User: How can a small protein grip a surface that mixes greasy helices with charged arginines? The target is an alpha/beta fold hydrolase from Pseudomonadota, and the binder has 68 residues.

Target: MPHFASPFVTASDAHPIRSRPPPREIGRFAETSSVRWLRRVFAVLNRTAPSASARLAYALLTRPPRVPERAWEAAIRAQAHTSALPFGTGRLAVYEWGTGPAVLLVHGWGARATHFGKLVPALVASGRRVVAFDAPAHGRSSGRHTTLPDFAEAVAAVAGHAGEIQSLIAHSFGVAMALWAQAEWGLRVQRQVLFSSLDHCQWVTEEFARLVDLPSAVIERGRQLMVERTNGRMTWDALSVADWLRQSTAPTLLLHDADDAEVPIHHFFNLMKACAQRPLDLHVTEGLGHHRLLGDAGVIARVMDFLHAPGH

Starting binder: MPKIFEFEVGGNTFTIDLDGSTDDLIDDFLDQFDDHDDDFDDEDIQTFMLILALVLIIHDANNDDDDD

Predicted structure:
Amino acid sequence: MPHFASPFVTASDAHPIRSRPPPREIGRFAETSSVRWLRRVFAVLNRTAPSASARLAYALLTRPPRVPERAWEAAIRAQAHTSALPFGTGRLAVYEWGTGPAVLLVHGWGARATHFGKLVPALVASGRRVVAFDAPAHGRSSGRHTTLPDFAEAVAAVAGHAGEIQSLIAHSFGVAMALWAQAEWGLRVQRQVLFSSLDHCQWVTEEFARLVDLPSAVIERGRQLMVERTNGRMTWDALSVADWLRQSTAPTLLLHDADDAEVPIHHFFNLMKACAQRPLDLHVTEGLGHHRLLGDAGVIARVMDFLHAPGH
Amino acid sequence: MPKIFEFEVGGNTFTIDLDGSTDDLIDDFLDQFDDHDDDFDDEDIQTFMLILALVLIIHDANNDDDDD
């Protein structure tokens, strides 16, 4: 039976814009003076120095912002056993709470390990060891810039350091990195919880270009630079979250908020459709957006119910 | 053209080594911006971004072979 069993299949690729966020509020750049002035910089560079424009776009796409740590994040970090894992020419900050079977947390672009901090108490109380890290160029880890292959490899390196991973929890772009680590670096997990995921990685560059008004030739050159400077470790066509999720065999809970203004809900439906031939647990919320679902009590309860269920 | 370009924004002095590639200039600007952005008001950001654009335009014009 090729027909989907879920009624959400009919929710429809035919409505790609029914809950569309404002065009200028995508990613972390939408709310700062820097984005406003960056748009003006690109407007000038696109006409007068398009090669420099493409190189600036590349640089911004490979430099995660480091935002101030909030007080509640600092509190949960202070409870962690913190260590450093050598990685490339630098090191990764690794955090551990509790004891027991390991849960690996993978944060998104521009975030940090403690972004999951409101989940940590529930996981520890359930008898699990929580392992999180700051990706390259994020949080307390080395570097100011990174690449997608480095991020994915870092996931695998932390997993290898932590030993057997019972469960994985990932958010946003961290979902792509965690699934890529499974596909290409041999990461194995028994269960996974995937929050707020996009369906393919190239989409982020398309939304960046729309936010700062880049001509297609400029952003295409920026994407080409990303491929060239990773020395054959990636191609954009291969960076399909939908394909990786379809190939993954671990029991999976996929969560998304219908009002997510950073990653529109149609990404969730595309992932469902790509995985029509395997069972997924699905959970859609409303009014929580891209980030707040990580700390919502109802969502945390749903995650704990999923992780507690008998393995199959 | 001097190898070192110096400018002031928001009471802070910045230096840029112009003897590098376009990529090196961009990285240098962005590193220095990131180190001081908490100190910038909106006018400071405007000034810094304008200087970035001008330096990149001039550098690109003077170093057409960098992209090849």

Model: Nonpolar side chains gain from burial, while charges need water or a partner. The starting binder lays helix 1 along target R55, L56 and R63, and helix 2 along target W37, V41 and L45. Every structure and binding verdict here is computed, not measured.

User: Up, down or flat: what does D31S/I57F do to binding?

Model: Down, by prediction. Binder D31 forms salt bridges with target R63 and R144, which serine cannot do, and phenylalanine adds bulk where I57 grazes target T48. The variant has no reliable pose, so either explanation is tentative.

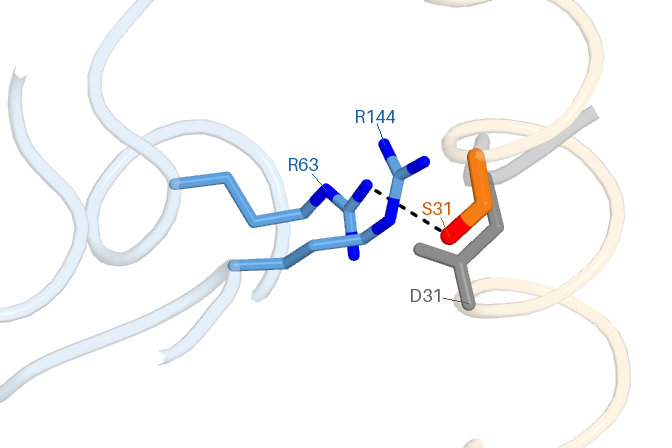
D31S beside target R63 and R144, with the old side chain gray, the new one orange and target residues blue. In every panel, a dashed line is a polar contact in that particular model; the text goes by what most predictions agree on, which may be fewer bonds.

User: Does D23S/M49F/I57T hold the target more firmly?

Model: No, less firmly in the model. Binder D23's salt bridges to target R55 and R229 shrink to a hydrogen bond with R229. F49 trades target W37 for L38 while keeping V41, and T57 hydrogen-bonds to target T48. The lost charge pairing may outweigh any gain.

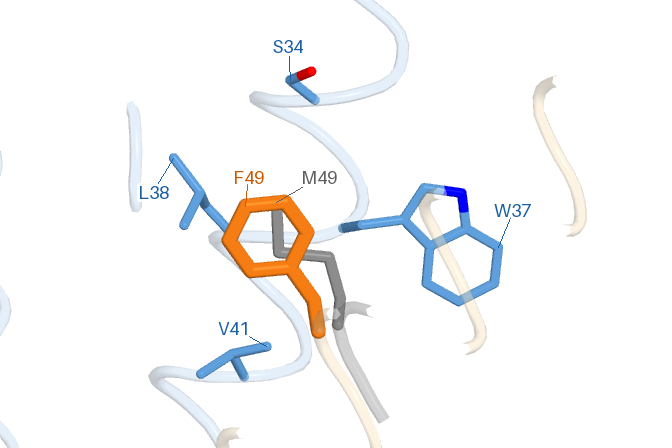
M49F among target S34, W37, L38 and V41.

User: Would you expect D31E/D66Q/D67Y to destabilise the complex?

Model: Yes, that is the prediction. Binder E31 still rests against target R144 but loses both salt bridges, suggesting that reach matters alongside charge. In the tail, Q66 makes no lasting contact, and Y67 exchanges a bridge to target R55 for contact with S51.

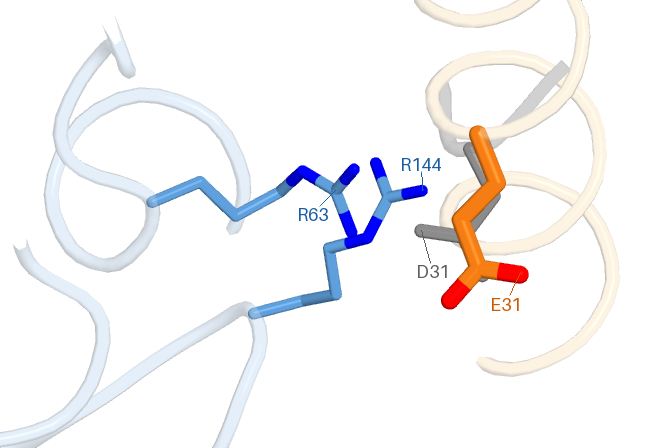
D31E near target R63 and R144.

User: Which way does D31N/L56F move binding?

Model: Sharply down in the prediction, with no dependable pose. Asparagine keeps binder D31's size but drops its charge, while phenylalanine may crowd target L45, where the binder's L56 sits.

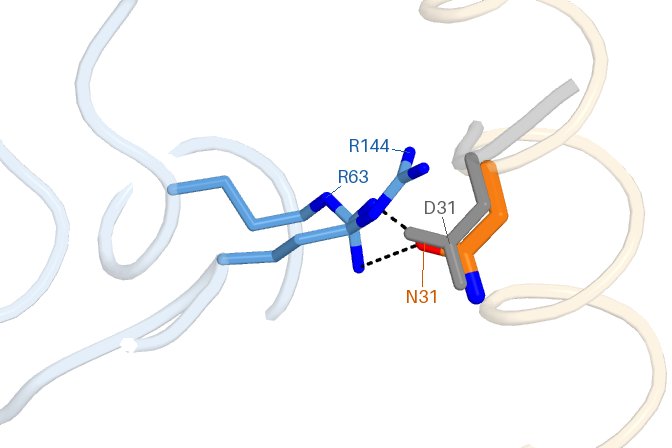
D31N alongside target R63 and R144.

User: Is the grip firmer with D27N/L30Q?

Model: No, it is predicted to be far weaker, and the placement is uncertain. Binder D27 pairs with target R63, while L30 lies against target L60 and R63. Probably a salt bridge and its greasy neighbour are lost together.

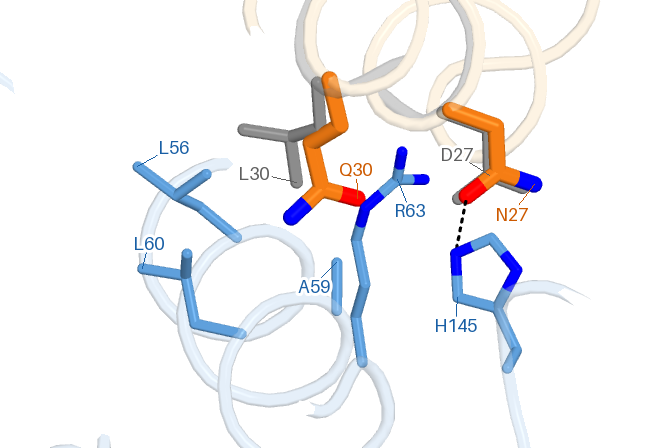
D27N/L30Q facing target L56, L60 and R63.

User: Is I26V/L30K likely to unsettle the complex?

Model: Yes, severely, and the model finds no convincing pose. Valine shortens binder I26, which leans on target R55 and L56. Lysine would put positive charge beside target L60 and R63, plausibly a poor match for both.

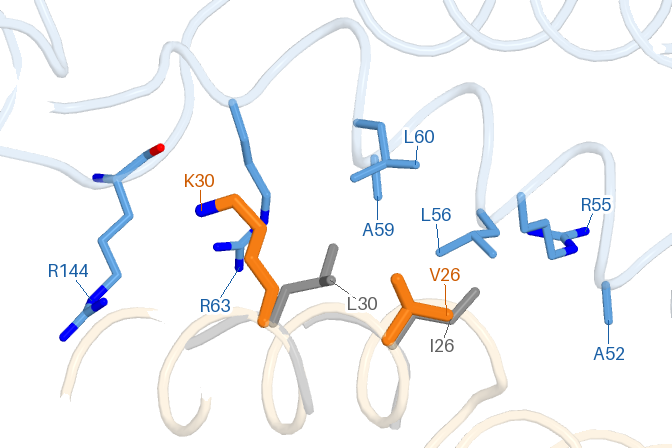
I26V/L30K laid onto the earlier pose, near target R55, L56, L60 and R63.

User: Up, down or flat for A53E/D67P?

Model: Far down, as predicted, without a trustworthy pose. Binder A53 sits against target V41, where glutamate would presumably bury an unpaired charge. Proline also removes the tail's means of pairing with target R55.

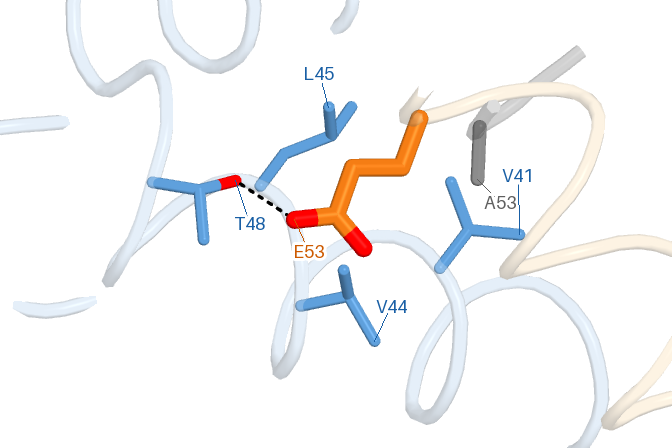
A53E by target V41, V44 and L45.

User: Does T22E/I26E bind more firmly?

Model: No, much less firmly by prediction, with no settled placement. Binder T22 touches target A52 and R55, and I26 touches R55 and L56. Acids might seem suited to arginine, but these positions probably need to cover nonpolar surface.

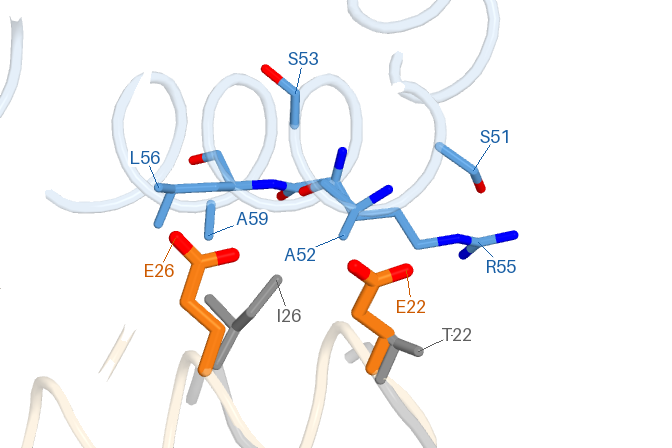
T22E/I26E overlaid on the earlier pose, by target A52, R55 and L56.

User: Would D23G/I26F/L30W destabilise things?

Model: Yes, the expected loss is large and the pose unresolved. Glycine removes binder D23's salt bridges and may loosen helix 1. The rings may be too bulky for the space against target L56 and L60.

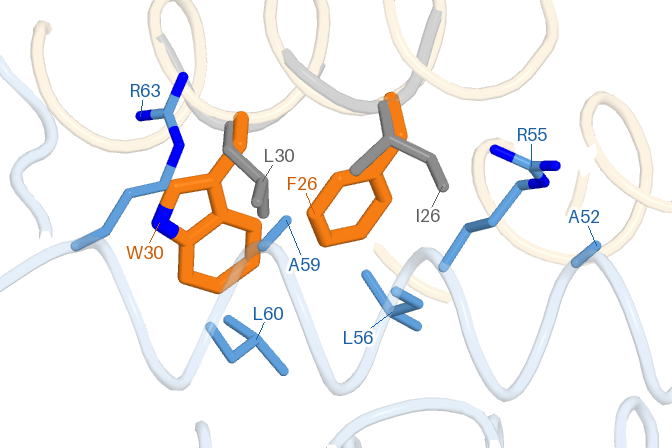
I26F/L30W placed on the earlier pose, against target R55, L56, L60 and R63.

User: Where does D27W/D34Q send binding?

Model: Down, in the model. Binder W27 spreads over target Y58, A59, R63 and H145, while Q34 hydrogen-bonds to R63 and touches R144. Both give up salt bridges to R63, and the added surface apparently fails to compensate.

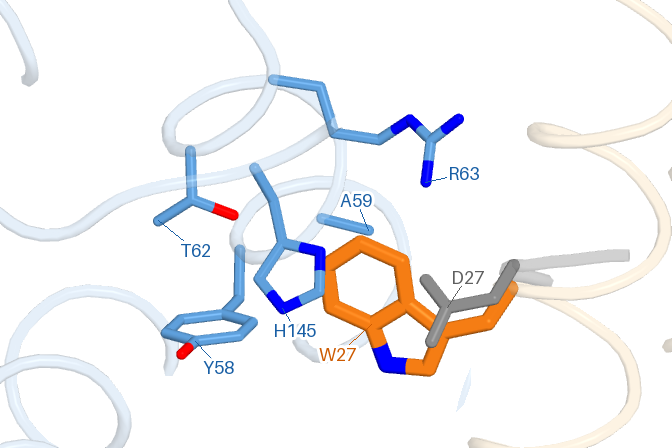
D27W among target Y58, A59, R63 and H145.

User: Is the target held more firmly with Q46K/M49F/I57T?

Model: Yes, more firmly by prediction, so this becomes the working design. Binder K46 lies on target W37, as glutamine did. F49 extends methionine's contacts with W37 and V41 to S34 and L38, and T57 hydrogen-bonds to target T48, though D67's bridge to R55 disappears. Round two shared M49F/I57T, so keeping D23, adding K46, or both may explain the difference.

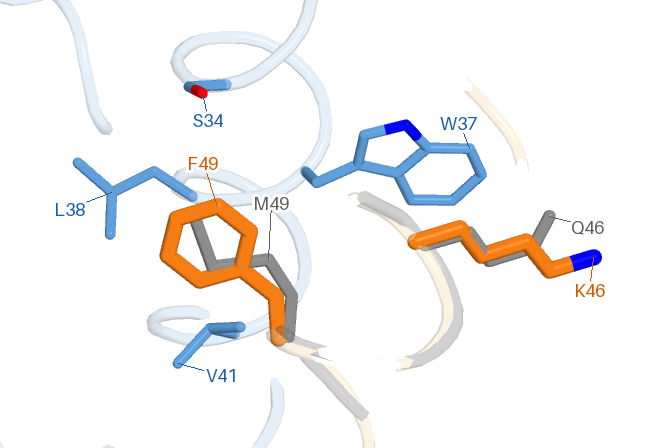
Q46K/M49F beside target S34, W37, L38 and V41.

User: Would you expect Q32K/L50A to destabilise that complex?

Model: No, it is likely stabilised, and both mutations join the working design. Neither binder position holds a steady contact with the target before or after, so contacts don't explain the gain.

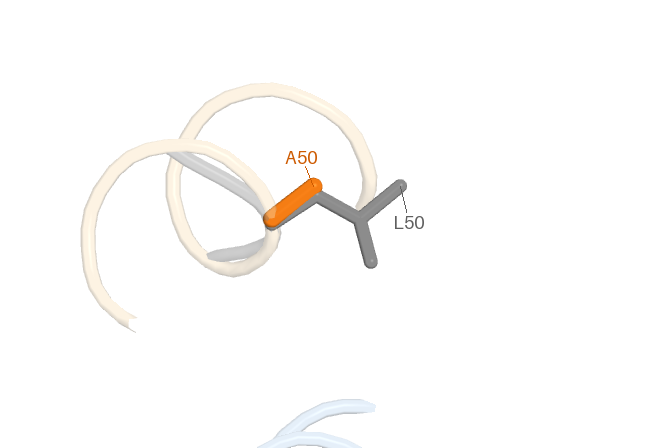
L50A, with no target residue close enough to draw.

User: Up, down or flat with D23Q/K46F/D67L?

Model: Steeply down in the prediction, and no pose is credible. Binder position 23 again loses its charge for target R55 and R229. Phenylalanine replaces the lysine on target W37, and D67 was only brushing target S51. Their shares cannot be separated.

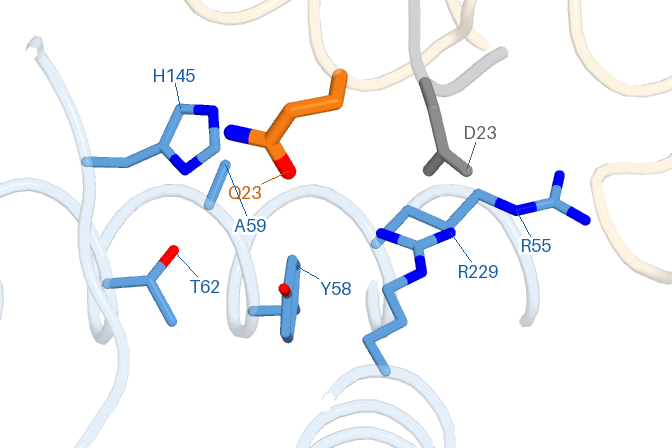
D23Q near target R55 and R229.

User: Does L30Q/L52A tighten the hold?

Model: No, the computed hold is far looser and the pose doubtful. Binder L30 and L52 both touch target L56, and L30 also meets L60 and R63. A polar swap and a truncation probably strip the cover from this greasy patch.

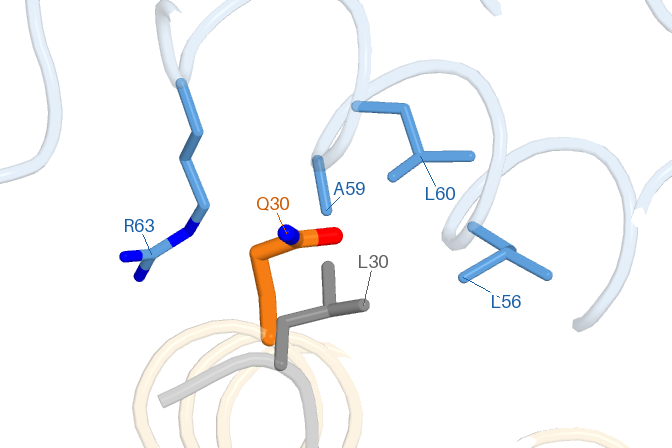
L30Q facing target L56, L60 and R63.

User: Is F29M/D34N destabilising?

Model: No, it is predicted to stabilise the complex, and the working design takes both. Binder position 29 stays off the interface. N34 merely grazes target R63, its former salt-bridge partner, and binder D35 loses its bridge to R144. However, D27 gains contact with target R144 and a hydrogen bond to H145, so the acidic cluster may settle more favourably.

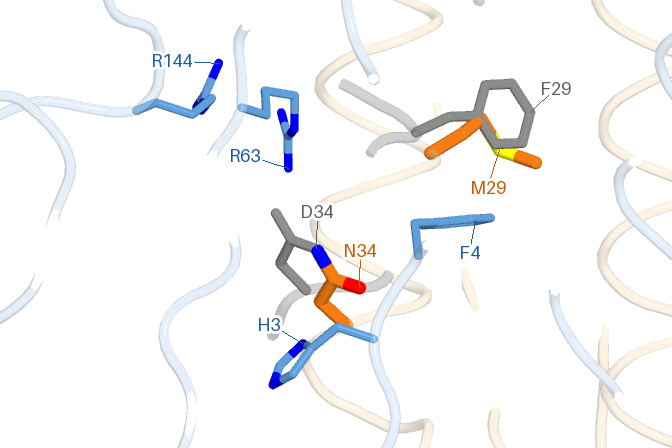
F29M/D34N with target R63 and R144.

User: How does binding move with D23S/I45E/F48Y?

Model: Far down, the model says. Binder S23 keeps only hydrogen bonds to target R55 and R229. E45 leaves target S33 and W37 to hydrogen-bond with S34, and position 48 stays out of contact. D27 loses its new contacts, although D35 regains R144. Lost charge pairing and less cover for W37 are plausible causes.

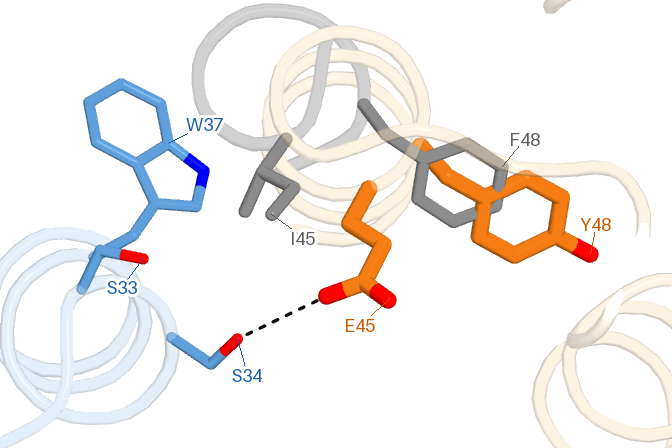
I45E/F48Y near target S33, S34 and W37.

User: Does I45V/F49Q give a firmer grip?

Model: No, a weaker one is predicted. Binder V45 hardly reaches target W37, and Q49 keeps W37 but loses S34, L38 and V41. Binder D42 also loses its bonds to target R36 and W37. This patch seems to need more nonpolar bulk.

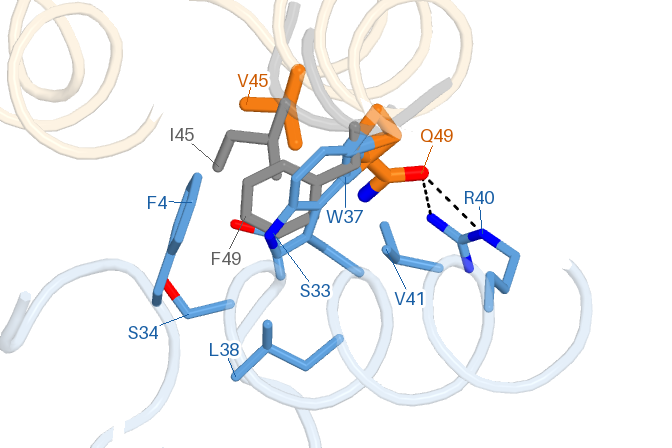
I45V/F49Q around target S33, W37, L38 and V41.

User: Which design comes out best, and what does this target want?

Model: The best carries F29M/Q32K/D34N/Q46K/M49F/L50A/I57T. It has a confident modelled interface and is predicted to bind far better than the start.

Final binder: MPKIFEFEVGGNTFTIDLDGSTDDLIDDMLDKFNDHDDDFDDEDIKTFFAILALVLTIHDANNDDDDD

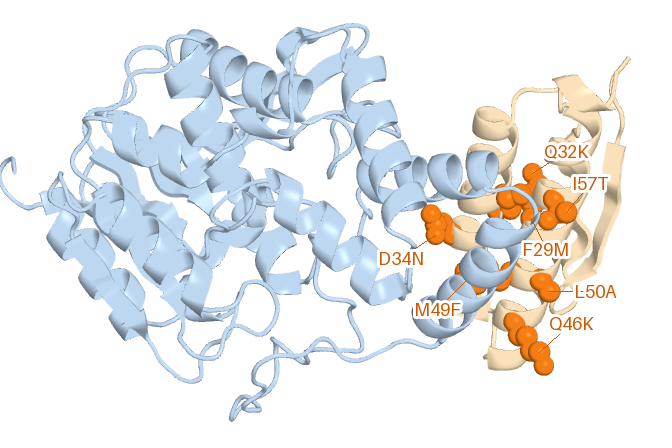
The final complex, target pale blue and binder pale orange, with changed side chains as orange spheres.

On binder helix 1, the predictions favor aspartates at 23, 27 and 31, pairing with target R55, R229, R63 and R144, while the acid at 34 appears dispensable. Between them, they favor medium aliphatic side chains, I26 and L30, against target L56 and L60.

On helix 2, they favor I45, K46 and F49 around target W37, a small A53 against V41, leucine at 56 against L45, and T57 hydrogen-bonding to T48.

They argue against neutralising the three central aspartates or lengthening D31, placing charged or polar groups on the greasy patches, and forcing large rings into positions 26 and 30. Since every round changed several residues, these preferences are inferences from combinations.